# Fitting an antibody to an acyl carrier protein

The starting design is an antibody Fv set against an acyl carrier protein from Katanobacteria, with residues numbered sequentially along each chain.

Target: MSKYENQIKKIISLRAGVDVHEVTPATYFQDDLNIGEIELLEIISDIEEELKVEIKATGDEIQTVEDIINIVTDQLD

Starting design: VH: EVQLQQFGAELVKPGASVKISCKASGYTFTSYRMDWVKQSHGKSLEWIGDIMVRLGLTVYNQKFKGKATLTVDKSSSTAYMELRSLTSEDTAIYYCAREVLGNLDHWGQGTSVTVSS VL: DIVMTQSPSSLSVSAGEKVTMSCKSSQSLLGSKSGNKFLAWYQQKPGQPPKLLISGASKRESGVPDRFTGSGSGTDFTLTISSVQAEDLAVYYCQNTKYDPLTFGAGTKLELK

The two are predicted to dock like this:
């Protein structure tokens, strides 16, 4: 698993209050993790700061964990 | 100037635990991950894991899960690694290192841990 | 885990000679979109911690002399020292920076005759 994917999953699990194994690429922020728009922006901010990346996508463009992973890996990978 | 200060030696008995420290200075401690690396005498380097200092989140090499625990004290800019249930296989030099995008750009001088009967 | 294979394990050369050492990874360390090369080189002199020499396969870190050149891509990487100096006596390690766990090669030991 790439180092960045691992770190993204850890940050999401922290904010969602779940074990990291519950966070998969297919996981939905709202329906699966009960993560609303404000909390999603906080997750994005944490990822930007920790990975030193810029995520320009809007909340409508990000529904699953895979959506964030793809944006970040497209910049870094 | 970035500096990572480690103290040089720990002599410990099998079965005990040891907690070694790494004091950071010259940069914003919470803005970087801190990594730990093991080097056995005459052998290669092994990555133990890292900690996201700001969030306290850890990632471990599977080989060291259950052996090592990484923590930080933000108020003193100090990272810690605790090694538990020590055996002779744990005898090594242990480095802390600051990480940027997988690169370990500054290293402590290392702490030599010797496990003896 | 990504296996990093370094060759040769040791080199013995005279000062002023050119040396080349190899690092091969078991999987590609090339970023498919960015072109980033997730490979670092470290120098470890006797009794000292490792020192980062090269990041991104070819970018010399601050204070690293021009005689050190990193090259390569994908799975095959090279560190070259164009004119070896006495102070270059060390073990040189390559490192995967892309995949967890981060992994190091076994090292190439450089000795002077």
């Amino acid at each position: 698993m790439s180092k960045y994917e691992n770190q993204i999953k850890k940050i999401i699990s922290l904010r969602a209050g779940v074990d990291v194994h519950e966070v998969t690429p297919a996981t939905y922020f709202q329906d699966d993790l009960n993560i609303g728009e404000i909390e999603l922006l906080e997750i994005i901010s944490d990822i930007e700061e920790e990975l030193k990346v810029e995520i320009k996508a809007t909340g409508d463009e990000i529904q699953t964990v895979e959506d964030i992973i793809n944006i970040v890996t497209d910049q870094l990978d | 100037e970035v500096q990572l200060q480690q103290f040089g030696a720990e002599l410990v008995k099998p079965g005990a635990s040891v907690k070694i420290s790494c004091k950071a200075s010259g940069y914003t401690f919470t803005s970087y991950r801190m990594d730990w690396v093991k080097q056995s005498h005459g052998k290669s380097l092994e990555w133990i894991g890292d900690i996201m200092v700001r969030l306290g989140l850890t990632v471990y090499n599977q080989k060291f899960k259950g052996k090592a625990t990484l923590t930080v004290d933000k108020s003193s800019s100090t990272a810690y690694m605790e090694l538990r249930s020590l055996t002779s296989e744990d005898t090594a030099i242990y480095y802390c290192a600051r990480e940027v995008l997988g690169n370990l750009d500054h290293w402590g001088q290392g702490t030599s841990v010797t496990v003896s009967s | 885990d990504i296996v990093m294979t370094q060759s040769p394990s040791s080199l013995s050369v005279s000062a002023g000679e050119k040396v080349t050492m190899s690092c091969k990874s078991s999987q590609s360390l090339l970023g498919s979109k960015s072109g980033n090369k997730f490979l670092a080189w470290y120098q470890q002199k006797p009794g000292q911690p490792p020192k980062l020499l090269i990041s991104g396969a070819s970018k010399r870190e601050s204070g690293v002399p021009d005689r050190f050149t990193g090259s390569g891509s994908g799975t095959d990487f090279t560190l070259t020292i164009s004119s070896v100096q006495a102070e270059d006596l060390a073990v040189y390690y390559c490192q995967n920076t892309k995949y967890d766990p981060l992994t190091f090669g076994a090292g190439t030991k450089l000795e002077l005759k």

The heavy-chain CDR-H2 loop lies across the target's helical residues Gln7, Lys10, Ile11 and Leu14, and reaches an acidic patch at Asp46, Glu49 and Glu50. The light chain meets both ends of the target, while heavy-chain Asp50 and Glu99 and light-chain Asp100 form salt bridges with the target's Lys3. All structures and binding changes here are computed, with nothing measured in a lab.

## The acidic patch and the N-terminus

The way I see it, heavy-chain Arg54→Ser/Thr58→Ser is a predicted loss for binding. Arg54 forms salt bridges with the target's Asp46, Glu49 and Glu50, whereas serine only grazes Glu50. Position 58 also loses its backbone hydrogen bond to the target's Lys10. I suspect the missing charge, though this candidate cannot separate the mutations.

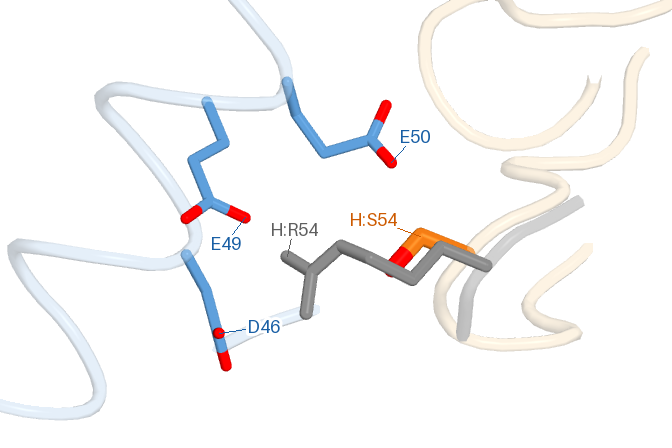
Heavy-chain Arg54→Ser beside the target's Asp46, Glu49 and Glu50, with the old side chain gray, the new one orange and target residues blue. Only one of the repeated predictions is pictured each time, with dashes for its possible hydrogen bonds; the text goes by what most predictions agree on, which may be fewer bonds.

The model suggests that light-chain Asp100→Phe leaves affinity far lower than before. The aspartate pairs with the target's Lys3 and hydrogen-bonds to Asn6 and the backbone of Met1. With phenylalanine, the model cannot place the antibody reliably. A bulky, uncharged ring probably suits this polar spot poorly.

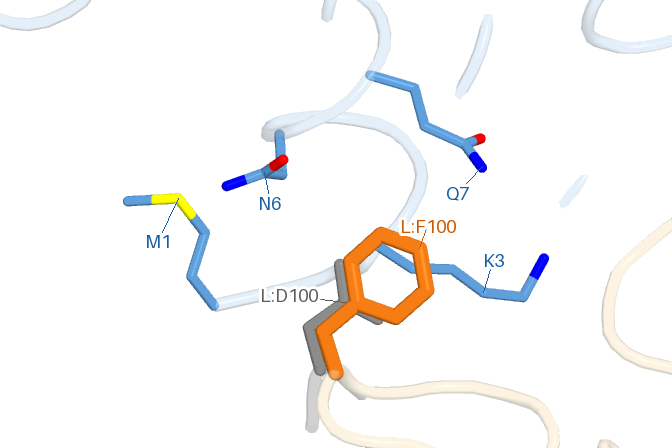
Light-chain Asp100→Phe with the target's Met1, Lys3, Asn6 and Gln7.

Honestly, the heavy-chain Thr58→Ser/light-chain Tyr99→Arg mutant looks like a step backward in the model. Ser58 keeps the backbone hydrogen bond to the target's Lys10. Arg99 trades the tyrosine's packing against the target's Ser2 for a hydrogen bond to the Met1 backbone, and light-chain Phe38 comes off the target's Tyr4. The new bond may not repay the lost packing.

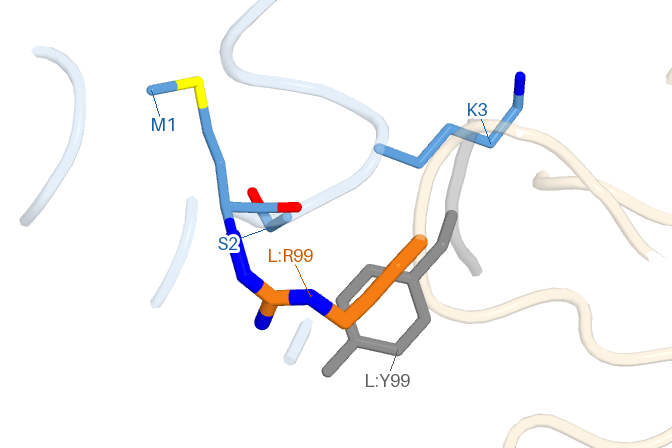
Light-chain Tyr99→Arg near the target's Met1, Ser2 and Lys3.

## The helix face and the charges around it

Predicted affinity after heavy-chain Leu57→Ile/light-chain Leu29→Phe stands above that of the starting design, so both mutations carry forward. Ile57 rests against the target's Lys10, Ile11 and Leu14 just as leucine does, and neither residue at light-chain position 29 makes steady contact. Heavy-chain Leu101 shifts from the target's Tyr4 to Leu76. These contacts don't clearly explain the gain, and neither mutation can claim it alone.

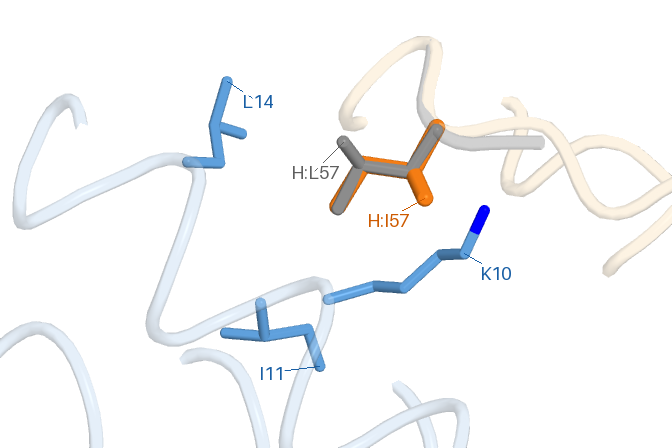
Heavy-chain Leu57→Ile against the target's Lys10, Ile11 and Leu14.

As I read it, heavy-chain Glu99→Gln is a large predicted loss for binding. Glutamate lies against the target's Lys3 and forms a salt bridge, while glutamine hardly reaches it. The side chains are nearly the same shape, which points to the negative charge as the useful part.

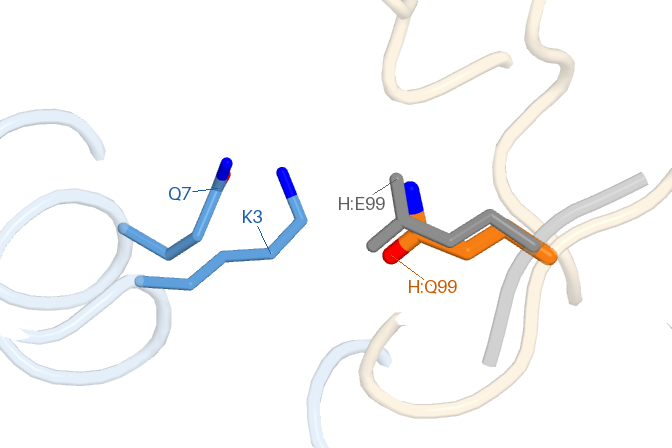
Heavy-chain Glu99→Gln with the target's Lys3 and Gln7.

The model suggests that heavy-chain Arg54→Tyr leaves affinity lower than in the best design so far. The salt bridges to the target's Asp46, Glu49 and Glu50 give way to a glancing contact with Asp46. Like serine, tyrosine is neutral, so the patch seems to prefer a positive partner, even with the target's own Arg15 nearby.

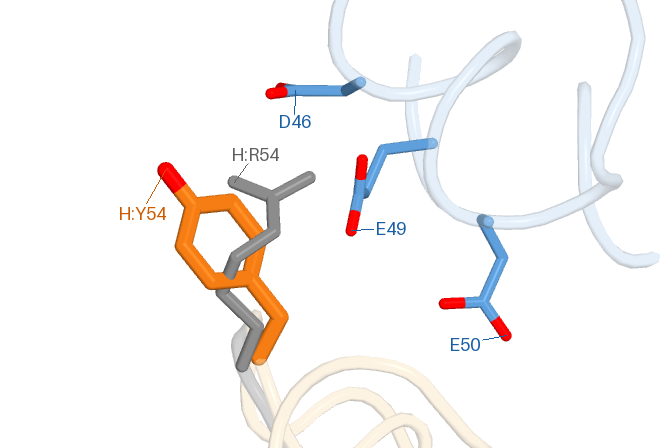
Heavy-chain Arg54→Tyr beside the target's Asp46, Glu49 and Glu50.

Honestly, the heavy-chain Leu55→Pro/light-chain Ser32→Val mutant looks like a big step backward in the prediction. Leu55 sits against the target's Asp46 and Glu50, but proline only skims Leu14 and Glu50, and neighboring Arg54 loses its salt bridges to Asp46 and Glu50. Light-chain position 32 brushes the target's Asp77 either way. Proline restricts the backbone and may distort the loop, though it is not tested alone.

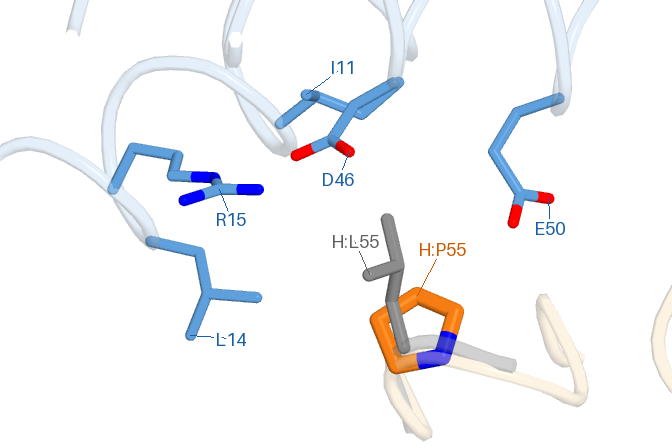
Heavy-chain Leu55→Pro among the target's Ile11, Leu14, Arg15, Asp46 and Glu50.

Computed affinity after heavy-chain Met52→Leu stands far below that of the best design so far. Methionine nestles against the target's Gln7, Ile11 and Glu50. Leucine keeps Ile11 and Glu50 but misses Gln7, and heavy-chain Leu55 also slips off Glu50. A branched side chain may fit awkwardly where a flexible, unbranched one can adapt.

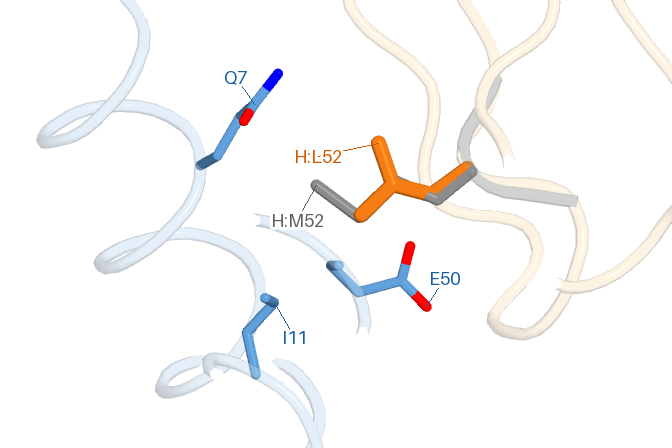
Heavy-chain Met52→Leu with the target's Gln7, Ile11 and Glu50.

The way I see it, heavy-chain Met52→Ala is a non-event for predicted binding, and methionine stays. Alanine gives up the packing, keeping only a faint touch on the target's Glu50, and heavy-chain Arg33 loses its hydrogen bond to the Glu50 backbone. Lost contact alone therefore can't explain the leucine result. This site apparently tolerates empty space better than an ill-fitting shape.

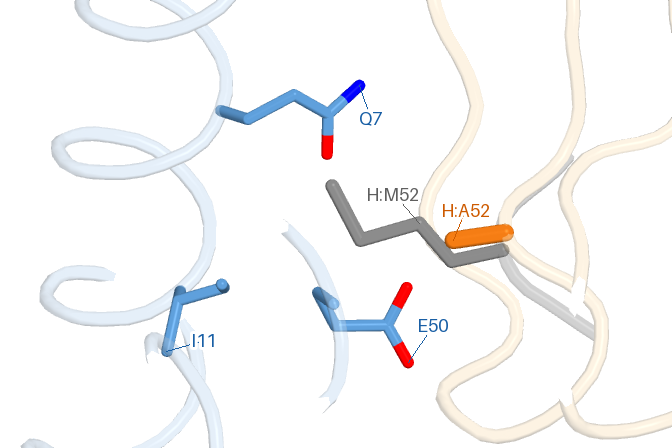
Heavy-chain Met52→Ala with the target's Gln7, Ile11 and Glu50.

## The C-terminal edge

The model suggests that light-chain Lys33→Asp leaves affinity about where it was, and the mutation is not kept. Lysine lies against the target's Asp74 and forms a salt bridge, whereas aspartate finds no lasting partner. That bridge seems to contribute little, perhaps because water competes well for charges at the rim of an interface.

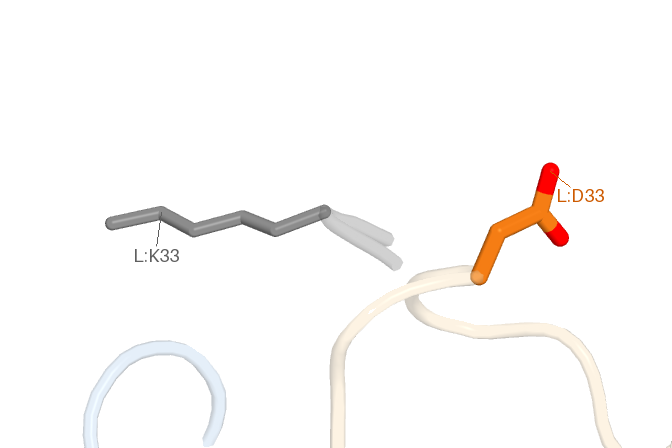
Light-chain Lys33→Asp, with the old binder laid onto the new pose and no target residue close enough to draw.

Honestly, the heavy-chain Thr58→Trp/light-chain Ser32→Arg mutant looks like a wash in the model, so neither mutation carries forward. Where Ser32 only brushes the target's Asp77, arginine leans on Thr73 and makes a backbone hydrogen bond with Asp77. Meanwhile, Trp58 loses threonine's backbone bond to the target's Lys10, and light-chain Asp100 loses its bond to Asn6. The gains and losses may cancel, or each may matter little.

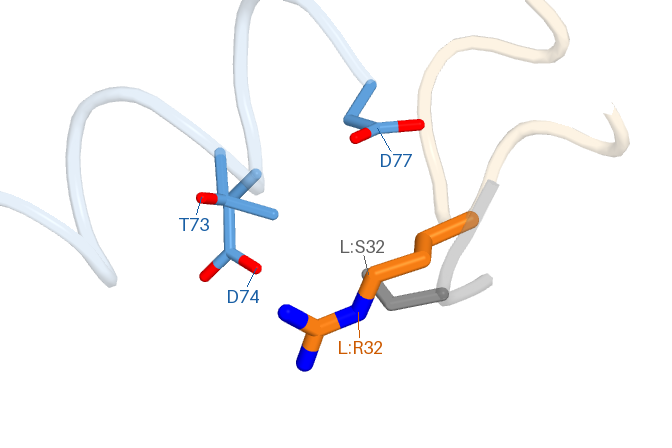
Light-chain Ser32→Arg near the target's Thr73, Asp74 and Asp77.

## Around the target's Lys3

Predicted affinity after heavy-chain Tyr32→Phe/light-chain Asp100→Gln stands far below that of the best design so far. Before the change, Tyr32 rests on the target's Lys52, and Asp100 engages Lys3 and Asn6. Afterward, there is no trustworthy pose to inspect. Losing the acid is a plausible cause, but the missing tyrosine hydroxyl could contribute.

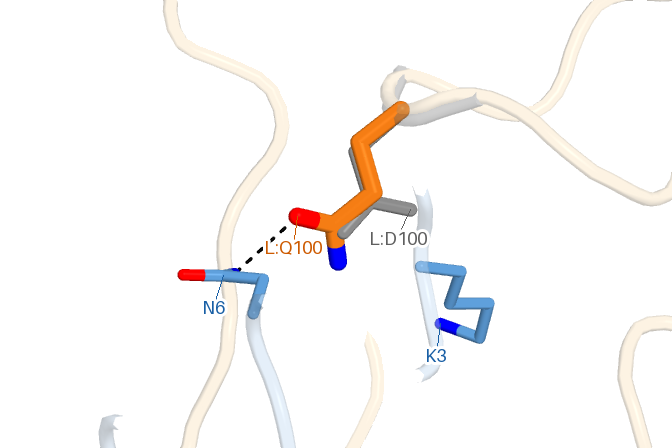
Light-chain Asp100→Gln with the target's Lys3 and Asn6.

To my eye, light-chain Asp100→Ser is a large loss for modelled binding. The salt bridge to the target's Lys3 and the hydrogen bond to Asn6 disappear, leaving only slight contact with those residues and Met1. Serine is small and polar, so bulk can't be the whole problem at this position. What phenylalanine, glutamine and serine all lack is a negative charge.

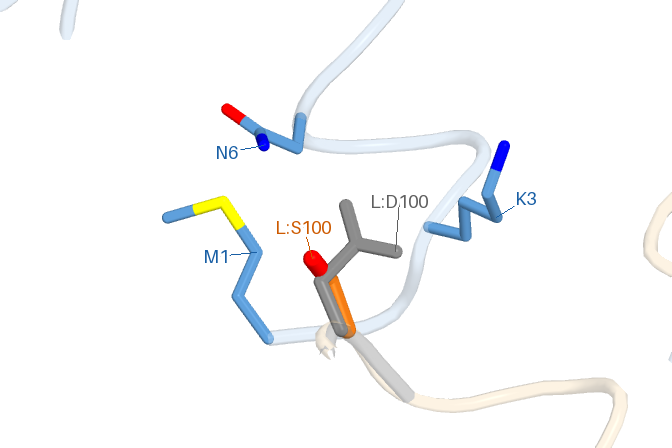
Light-chain Asp100→Ser with the target's Met1, Lys3 and Asn6.

The model suggests that light-chain Leu102→Asp leaves affinity essentially unchanged, and leucine stays. Packing against the target's Lys3 becomes a salt bridge, but heavy-chain Glu99 loses its own bridge to that lysine. The added acid seems to substitute for an existing partner, with no net benefit.

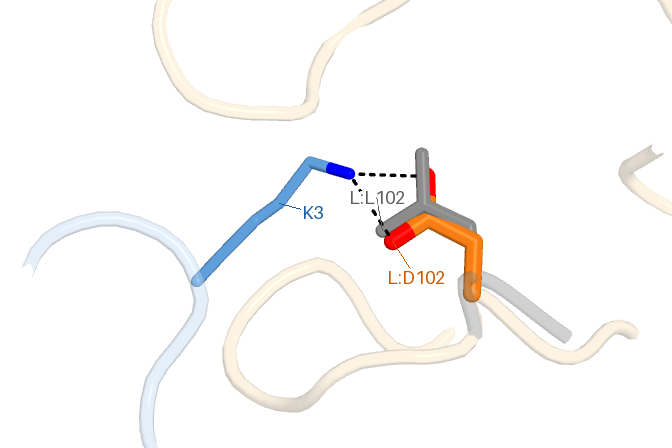
Light-chain Leu102→Asp beside the target's Lys3.

## Between the target's Gln7 and Glu50

Honestly, the heavy-chain Leu55→Lys/Ile57→Val mutant looks like a long step backward in the model. Lys55 gives up leucine's packing on the target's Asp46 and Glu50, settling against Leu14 with its positive charge close to Arg15. The shorter Val57 keeps the target's Lys10 and Leu14 but loses Ile11. Repulsion and thinner packing could each be responsible.

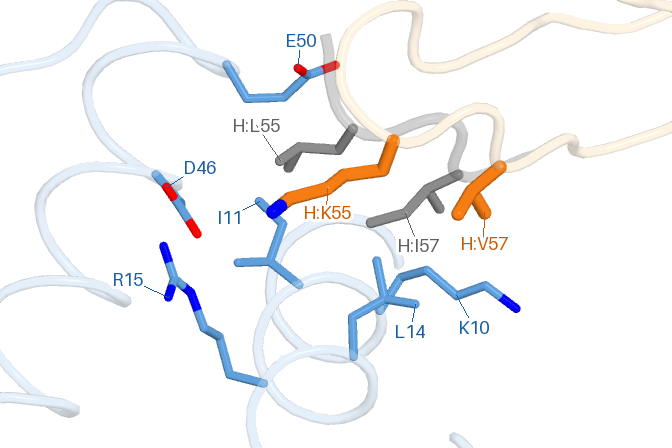
Heavy-chain Leu55→Lys/Ile57→Val with the target's Lys10, Ile11, Leu14, Arg15, Asp46 and Glu50.

Computed affinity after heavy-chain Leu55→Ile/light-chain Tyr99→Met stands far below that of the best design so far. Ile55 holds on to the target's Glu50 but loses Asp46, while Met99 covers the target's Met1 and Ser2 as tyrosine does. Isoleucine branches closer to the backbone and may fit less well, but such modest contact changes don't account for so large a drop.

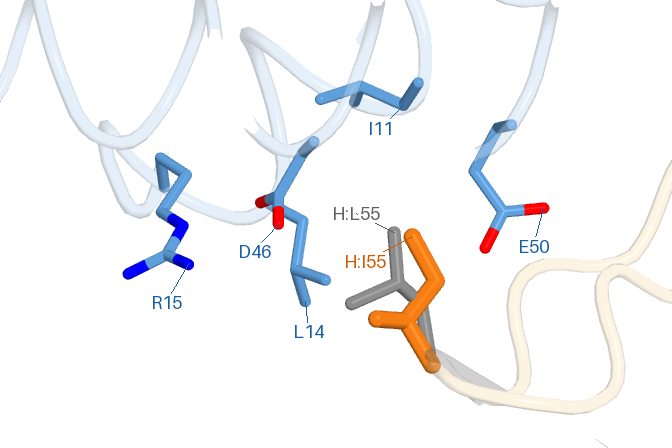
Heavy-chain Leu55→Ile among the target's Ile11, Leu14, Arg15, Asp46 and Glu50.

The way I see it, heavy-chain Arg33→Gln is a predicted gain for binding, and it is kept. Arginine rests on the target's Gln7 and hydrogen-bonds to it and to the Glu50 backbone. Glutamine still hydrogen-bonds to both residues. Heavy-chain Leu55 picks up the target's Ile11, although light-chain Asp100 loses its bond to Asn6. Arg33 sits close to the target's Lys3 in the starting design, so a neutral amide may help by keeping the polar contacts without the like charge.

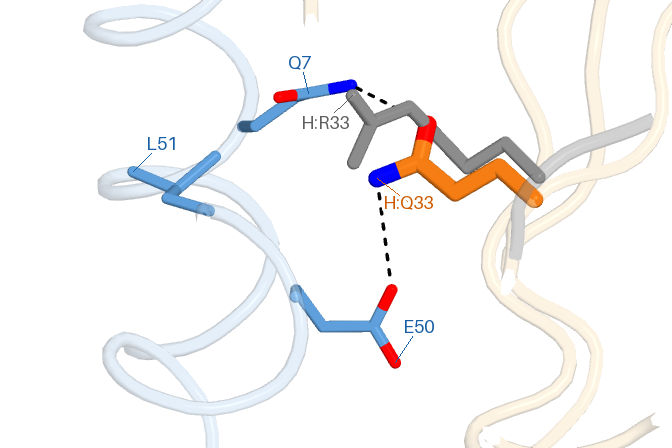
Heavy-chain Arg33→Gln with the target's Gln7, Glu50 and Leu51.

## What this target wants

The best design overall combines heavy-chain Arg33→Gln/Leu57→Ile with light-chain Leu29→Phe. It is predicted to bind far better than the starting design, and the model is confident in its interface.

Final design: VH: EVQLQQFGAELVKPGASVKISCKASGYTFTSYQMDWVKQSHGKSLEWIGDIMVRLGITVYNQKFKGKATLTVDKSSSTAYMELRSLTSEDTAIYYCAREVLGNLDHWGQGTSVTVSS VL: DIVMTQSPSSLSVSAGEKVTMSCKSSQSFLGSKSGNKFLAWYQQKPGQPPKLLISGASKRESGVPDRFTGSGSGTDFTLTISSVQAEDLAVYYCQNTKYDPLTFGAGTKLELK

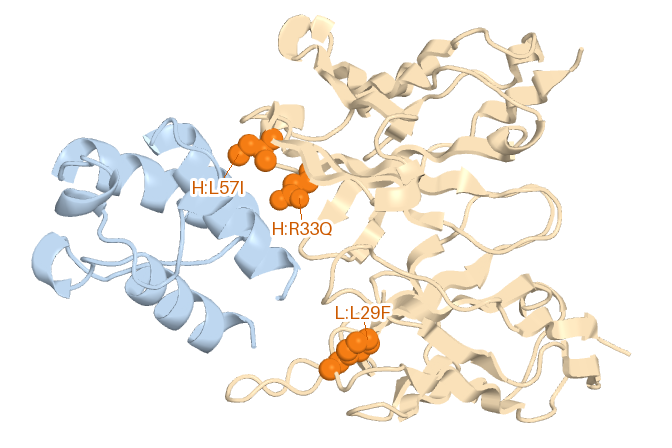
The whole final complex, with the target pale blue, the binder pale orange and the side chains that differ from the start as orange spheres.

The predictions favor acidic partners for the target's Lys3, especially heavy-chain Glu99 and light-chain Asp100, with no benefit from another acid at light-chain position 102. They favor arginine at heavy-chain position 54, facing the target's Asp46, Glu49 and Glu50, and neutral glutamine at heavy-chain position 33, linking Gln7 and Glu50.

Over the target's Lys10, Ile11 and Leu14, the favored design uses hydrophobic heavy-chain Leu55 and Ile57. Every candidate that replaces Leu55 is predicted to bind far worse, though each carries a second mutation. Heavy-chain position 52 accepts methionine or alanine, and contacts along the target's C-terminal edge look more forgiving.

The predictions argue against neutralizing the acids at heavy-chain position 99 and light-chain position 100, removing the charge at heavy-chain position 54, or putting leucine at heavy-chain position 52. More tentatively, they caution against proline at heavy-chain position 55, or a lysine there close to the target's Arg15.